# Refining a minibinder against a Brevibacterium head-tail joining protein

The target is a head-tail joining protein from Brevibacterium. Its binding site spans several strands and their neighboring loops, mixing hydrophobic patches with polar and charged side chains.

Target sequence: MIGIHYTQTIQLVIATLVDVRGVPTPDWNNPTLIPVKSHVYYESTGLDDQGTSPGLVFTRQLTALMEPIEYDPRYTRIRWQGYDYTIDAPEVRFRYGKPIFQAVQLLGRAN

Starting minibinder, 74 residues: GKIPVSDEQLNYILGKIRLPLLEEYAKKDSSVDFKIIKRNFDAAIKLFRGFDNPNVDDVLKQLDFLEKYIMADQ

Every structure and binding effect described here is computed rather than measured.

The binder's first helix supplies most of the starting interface, reaching from target His39 and Tyr41, across Leu65 and Phe101, to Arg93 and Arg95. Its third helix lies against the target's N-terminal loop, around Ile4. Each step makes several mutations in the baseline, the best binder so far, and is compared with it.

## Step 1: Y12E, F34D and L66D

In this variant, predicted recognition of the target is far poorer than in the baseline, so the starting design stays. Binder Tyr12 normally rests against target Tyr42 and Glu43, Leu66 meets target Ile4, and Phe34 grazes target Arg95. Replacing them with acids probably sacrifices hydrophobic packing, though no reliable bound structure emerges.

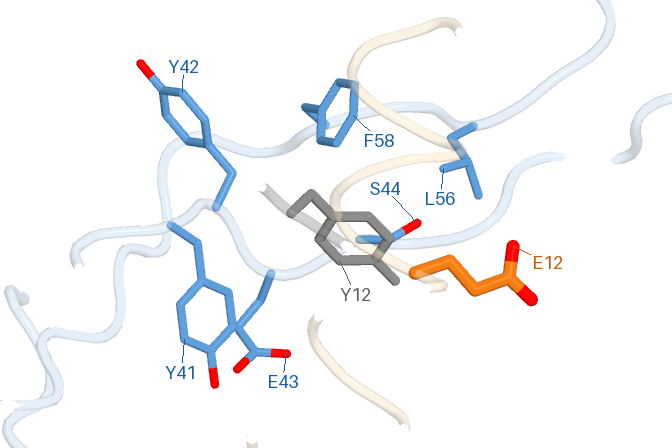
Y12E overlaid on the baseline pose, with the old side chain gray, the new one orange and target residues, including Tyr42 and Glu43, blue. These views use one predicted model apiece and draw its polar contacts as dashes; the text counts only contacts that most of the models share.

## Step 2: G15L, Y25Q, D29I and V32H

The binder with these mutations is expected to bind far less avidly than the baseline, and its placement is uncertain. Glutamine removes the Tyr25 ring that lies against target Arg95 and Ile100, while leucine at position 15 may crowd target His39 and Tyr41. The two loop mutations also alter residues touching target Arg95.

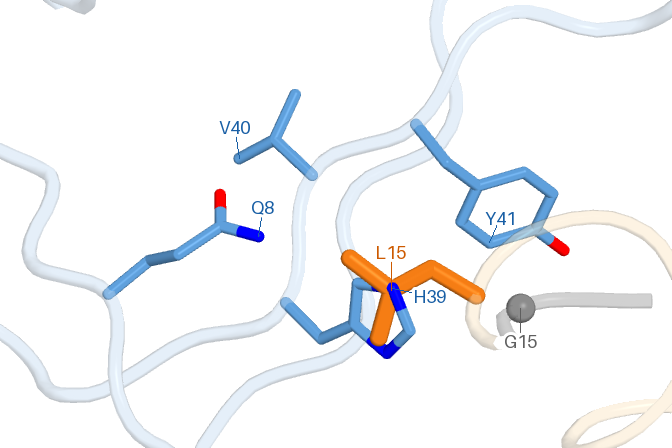
G15L overlaid on the baseline pose, near target His39 and Tyr41.

## Step 3: A26T, A43K and F65H

In this model, these mutations appear to leave the binder better at binding, and all three enter the baseline. On helix 1, Thr26 keeps alanine's contacts with target Arg93 and Ile100, reaches Phe94 and Phe101, and hydrogen-bonds to Arg93. Threonine's methyl and hydroxyl plausibly suit this mixed surface.

Binder His65 may also contribute, adding target Met1 and Ile4 to its His5 contact, while Lys43 makes no lasting contact. Binder Glu23 trades its salt bridge with target Arg93 for a backbone hydrogen bond.

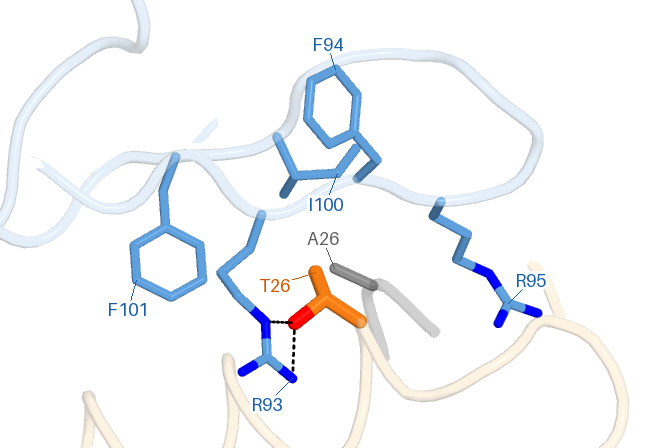
A26T beside target Arg93, Phe94, Ile100 and Phe101.

## Step 4: Q9S, Y25E and H65L

For this variant, the predicted strength of binding shrinks sharply, and no dependable pose emerges. Binder Gln9 has no stable contact to lose. Likelier causes are the charge replacing Tyr25 beside target Ile100, or the loss of His65 against target Met1, Ile4 and His5.

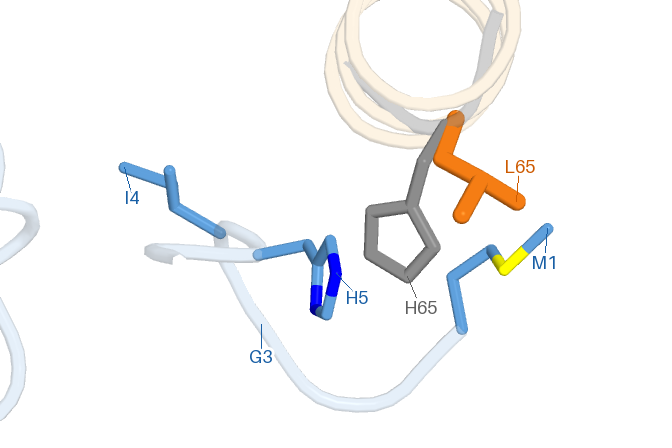
H65L overlaid on the baseline pose, near target Met1, Ile4 and His5.

## Step 5: E8A, L22F and D29K

Modelled recognition is far poorer than in the baseline. Alanine cannot keep Glu8's salt bridge with target Arg60, phenylalanine may overfill Leu22's space against target Ile4 and Phe101, and D29K reverses a charge beside target Tyr96. Without a trustworthy pose, the cause remains open.

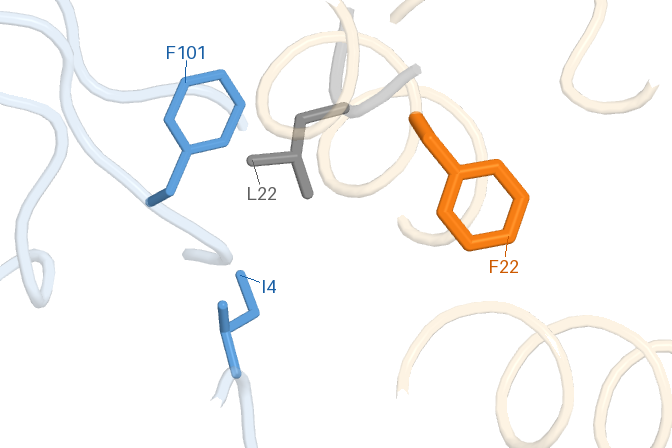
L22F overlaid on the baseline pose, against target Ile4 and Phe101.

## Step 6: L19I, Y25D and Y69T

This binder is predicted to bind much less avidly, and cannot be placed reliably. In the baseline, Leu19 covers target Leu65 and Phe101, Tyr25 covers target Arg95 and Ile100, and Tyr69 covers target Gly3 and Ile4. Removing both rings and reshaping the leucine probably loosens packing across the site.

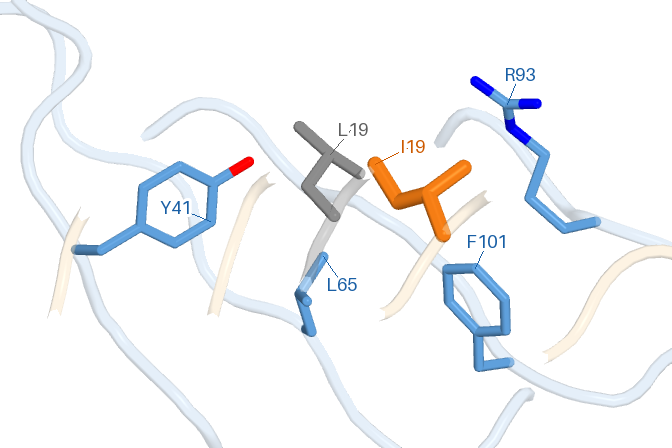
L19I near target Leu65 and Phe101.

## Step 7: P20A, S30D, N40R and K68E

In the model, this set appears to make the binder better at binding, and all four mutations join the baseline. Where Ser30 has no lasting contact, Asp30 lies against target Tyr96, hydrogen-bonds to its backbone and makes a backbone hydrogen bond with target Arg95. Binder Tyr25 loses its own hydrogen bond to that arginine.

The other three positions make no stable target contact, although replacing Pro20 may steady helix 1. The new loop anchor is a plausible source of the gain, but it is not tested alone.

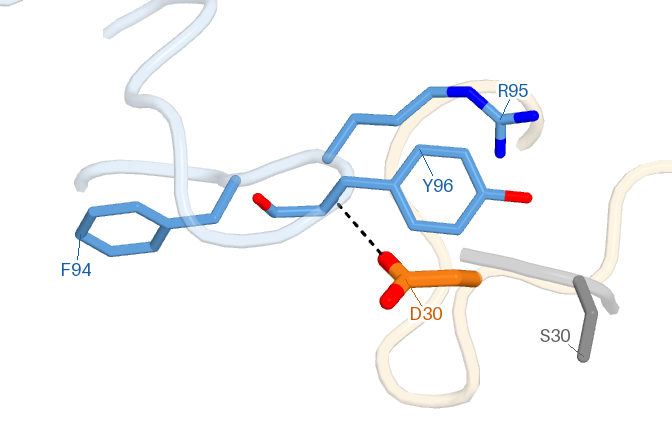
S30D near target Arg95 and Tyr96, with the old binder overlaid on the new pose.

## Step 8: K16W, L22V, T26M and Q62H

Computed binding strength falls steeply, leaving no credible pose. Tryptophan forfeits Lys16's salt bridge with target Glu43, and valine has less reach than Leu22 toward target Ile4 and Phe101. Methionine lacks Thr26's hydroxyl and may be too long for its niche, while Q62H alters a contact with target Thr7.

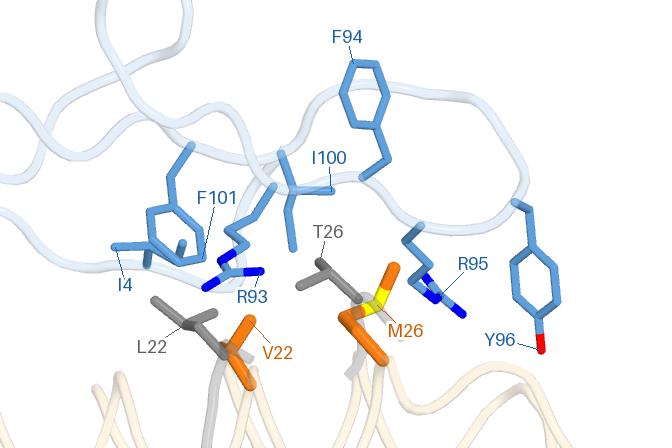
T26M and L22V near target Ile4, Arg93, Ile100 and Phe101.

## Step 9: E8G, N11S and L66Y

Predicted recognition is much poorer than in the baseline. Binder Asn11 hydrogen-bonds to target Gln8, His39 and the Val40 backbone, whereas the shorter serine holds only His39, a likely cost. Glycine at position 8 gives up a marginal contact and may weaken the helix. Binder Tyr66 still meets target Ile4.

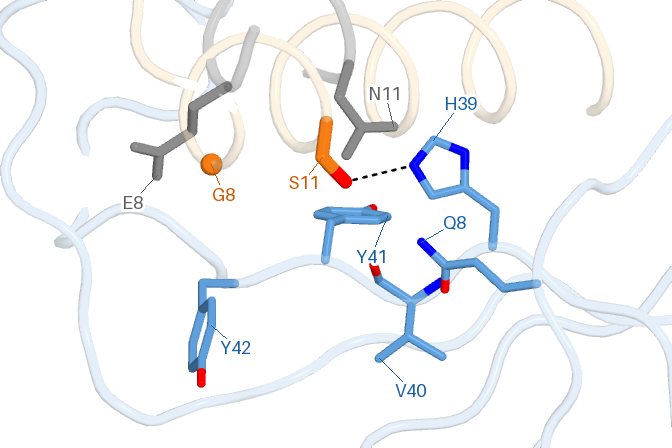
N11S and E8G near target Gln8, His39, Val40 and Tyr42.

## Step 10: R18Q, K27L, D30E and Y69V

This variant is expected to bind far less avidly. Binder Gln18 loses arginine's hydrogen bonds to target His5 and His39, and the longer Glu30 only brushes target Arg95 and Tyr96. Binder Val69 keeps target Ile2 and Gly3 but loses Ile4 and Ile100, while position 27 stays peripheral. These losses may well add up.

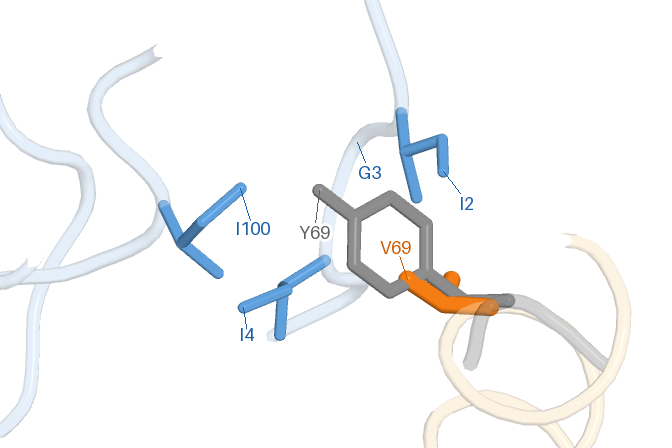
Y69V beside target Ile2, Gly3, Ile4 and Ile100.

## Step 11: K16E, R18T and E23D

In this model, the binder appears no better or worse at binding, so the baseline stays. Binder Glu16 swaps a salt bridge with target Glu43 for a hydrogen bond to Tyr41. Binder Thr18 retains only target Leu65, while Asp23 forms a salt bridge with target Arg93 in place of packing and a backbone hydrogen bond. Either the gains offset the losses, or Lys16 and Arg18 matter less than their contacts suggest.

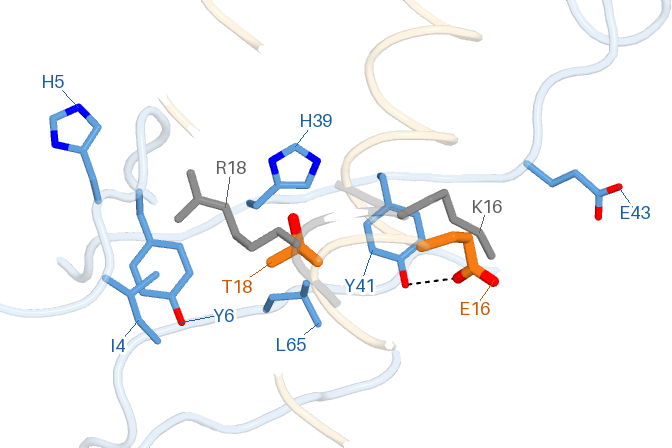
R18T and K16E near target His39, Tyr41, Glu43 and Leu65.

## Step 12: L22Q, E23S, Y25G and F34D

The predicted strength of binding drops greatly, and the binder adopts a different pose in which none of these positions holds the target. Losing Leu22 and Tyr25 probably removes the hydrophobic surface that seats helix 1 on target Ile4, Ile100 and Phe101.

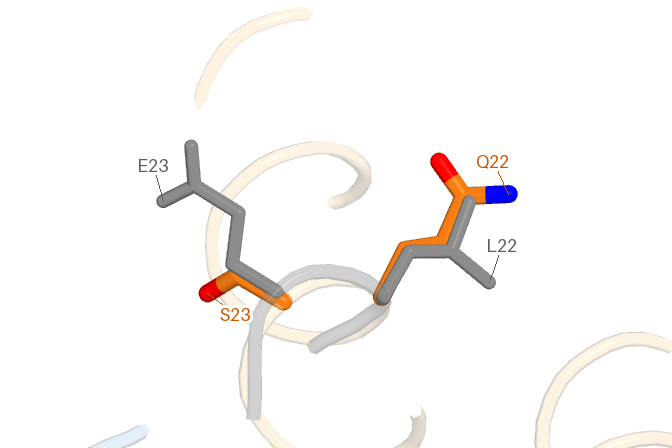
L22Q and E23S, with the old binder overlaid on the new pose and no target residue near enough to draw.

## Step 13: L14T, K16L and F34Q

Computed recognition is poorer than in the baseline. Binder Thr14 and Leu16 still touch target His39 and Tyr41, respectively, but the salt bridge to target Glu43 disappears, as does Phe34's faint contact with target Arg95. Step 11 tolerates losing that bridge, so the cost may lie in having no polar bond at position 16, or in binder Arg18's lost packing against target Tyr6 and Leu65.

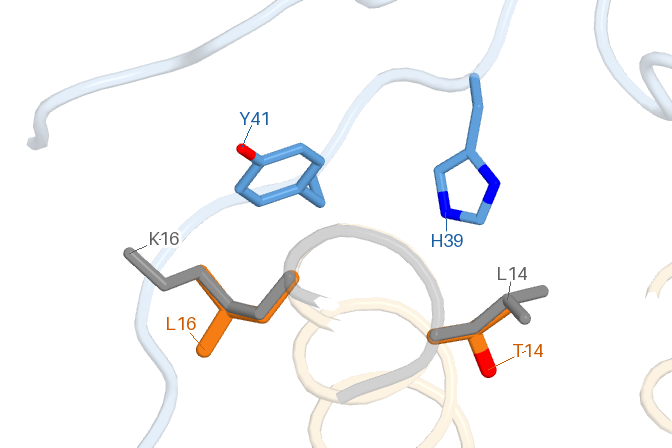
K16L and L14T near target His39 and Tyr41, with the old binder overlaid on the new pose.

## Step 14: Y12K, Q62S, L66F and D73M

This binder is predicted to bind less avidly. Its Lys12 scarcely reaches target Tyr41, and Met73 loses aspartate's salt bridge with target Arg95. Binder Phe66 keeps target Ile4, and Ser62 exchanges contact with target Thr7 for a hydrogen bond to the His5 backbone, apparently too little to compensate.

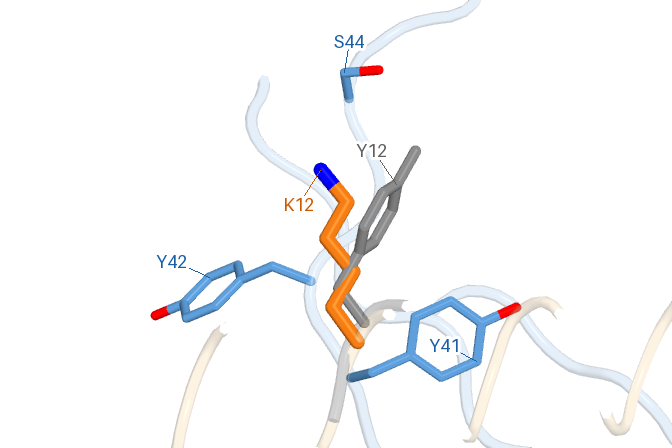
Y12K near target Tyr41, Tyr42 and Ser44.

## Step 15: N11Y, R18K and H65R

In the model, these mutations appear to leave the binder far worse at binding. Tyrosine loses Asn11's hydrogen bonds, and lysine loses Arg18's despite keeping the charge. Binder Arg65 gains a hydrogen bond to target His5. Since step 11 tolerates replacing Arg18, the loss of Asn11 is the stronger suspect.

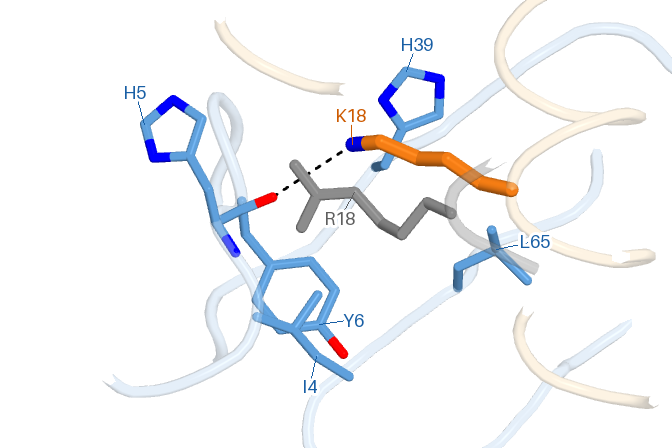
R18K near target His5, His39 and Leu65.

## Step 16: L19K, T26R, V32K and Y69F

Modelled binding strength shrinks drastically, with no reliable pose. L19K brings a charge to hydrophobic target Leu65 and Phe101, while T26R and V32K put positive charges beside target Arg93 and Arg95. Charge burial and repulsion seem likelier causes than the hydroxyl removed by Y69F.

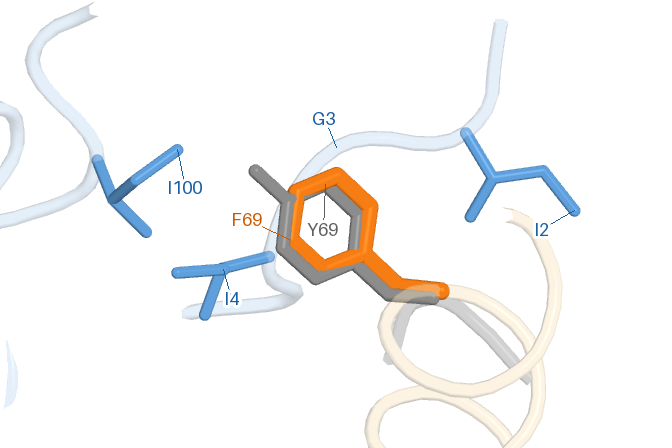
Y69F overlaid on the baseline pose, near target Ile2, Ile4 and Ile100.

## Step 17: Y12F, R18T, E23D and Y25D

Predicted recognition is far poorer than in the baseline, and the binder's position is uncertain. R18T and E23D are tolerated alongside K16E in step 11, and Y12F preserves the ring that meets target Tyr41. Suspicion therefore falls on Y25D, which replaces the ring against target Arg95 and Ile100 with a short acid.

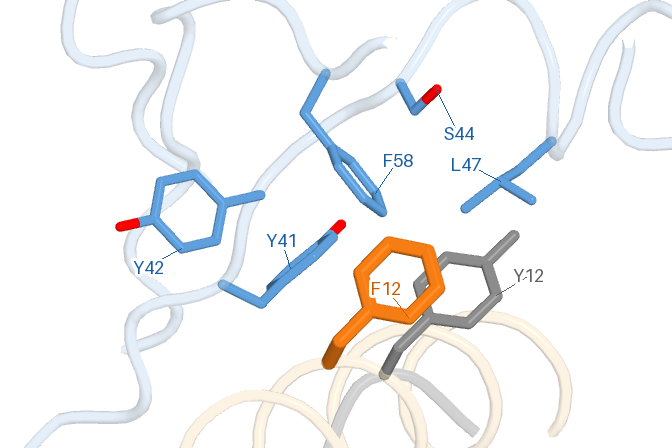
Y12F near target Tyr41 and Tyr42.

## The resulting design

The best design comes from step 7 and carries P20A, A26T, S30D, N40R, A43K, F65H and K68E. It is predicted to bind far better than the start, through a confidently modelled interface.

Final sequence: GKIPVSDEQLNYILGKIRLALLEEYTKKDDSVDFKIIKRRFDKAIKLFRGFDNPNVDDVLKQLDHLEEYIMADQ

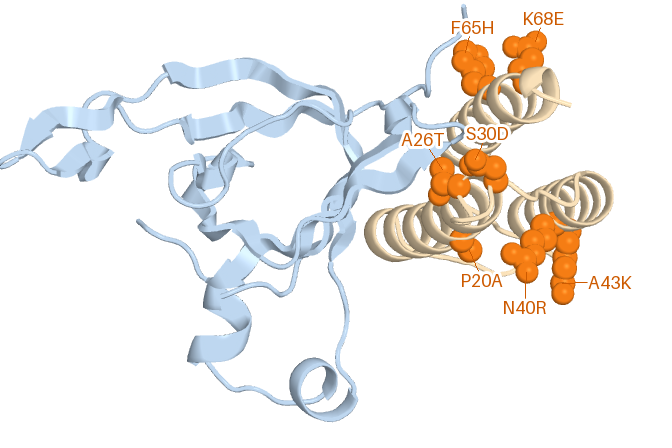
The final complex, with the target pale blue, the binder pale orange and the mutated side chains as orange spheres.

## What this target wants from a binder

The predictions favor a hydrophobic center: binder Leu19 and Leu22 against target Phe101, Tyr25 against target Arg95 and Ile100, and Leu66 and Tyr69 against target Ile4. Every variant lacking Tyr25 fares far worse, although the mutations come in groups, so each residue's role is an inference.

Around that center, they favor compact polar side chains: Asn11 for target Gln8, His39 and Val40, Thr26 for target Arg93, Asp30 for target Arg95 and Tyr96, and Asp73 for a salt bridge with target Arg95. Binder positions 16, 18 and 23 accept at least one other polar combination.

The predictions argue against charging or reshaping the hydrophobic center, disturbing Asn11's hydrogen bonds, putting a long side chain at position 26, and adding positive charge beside target Arg93 and Arg95.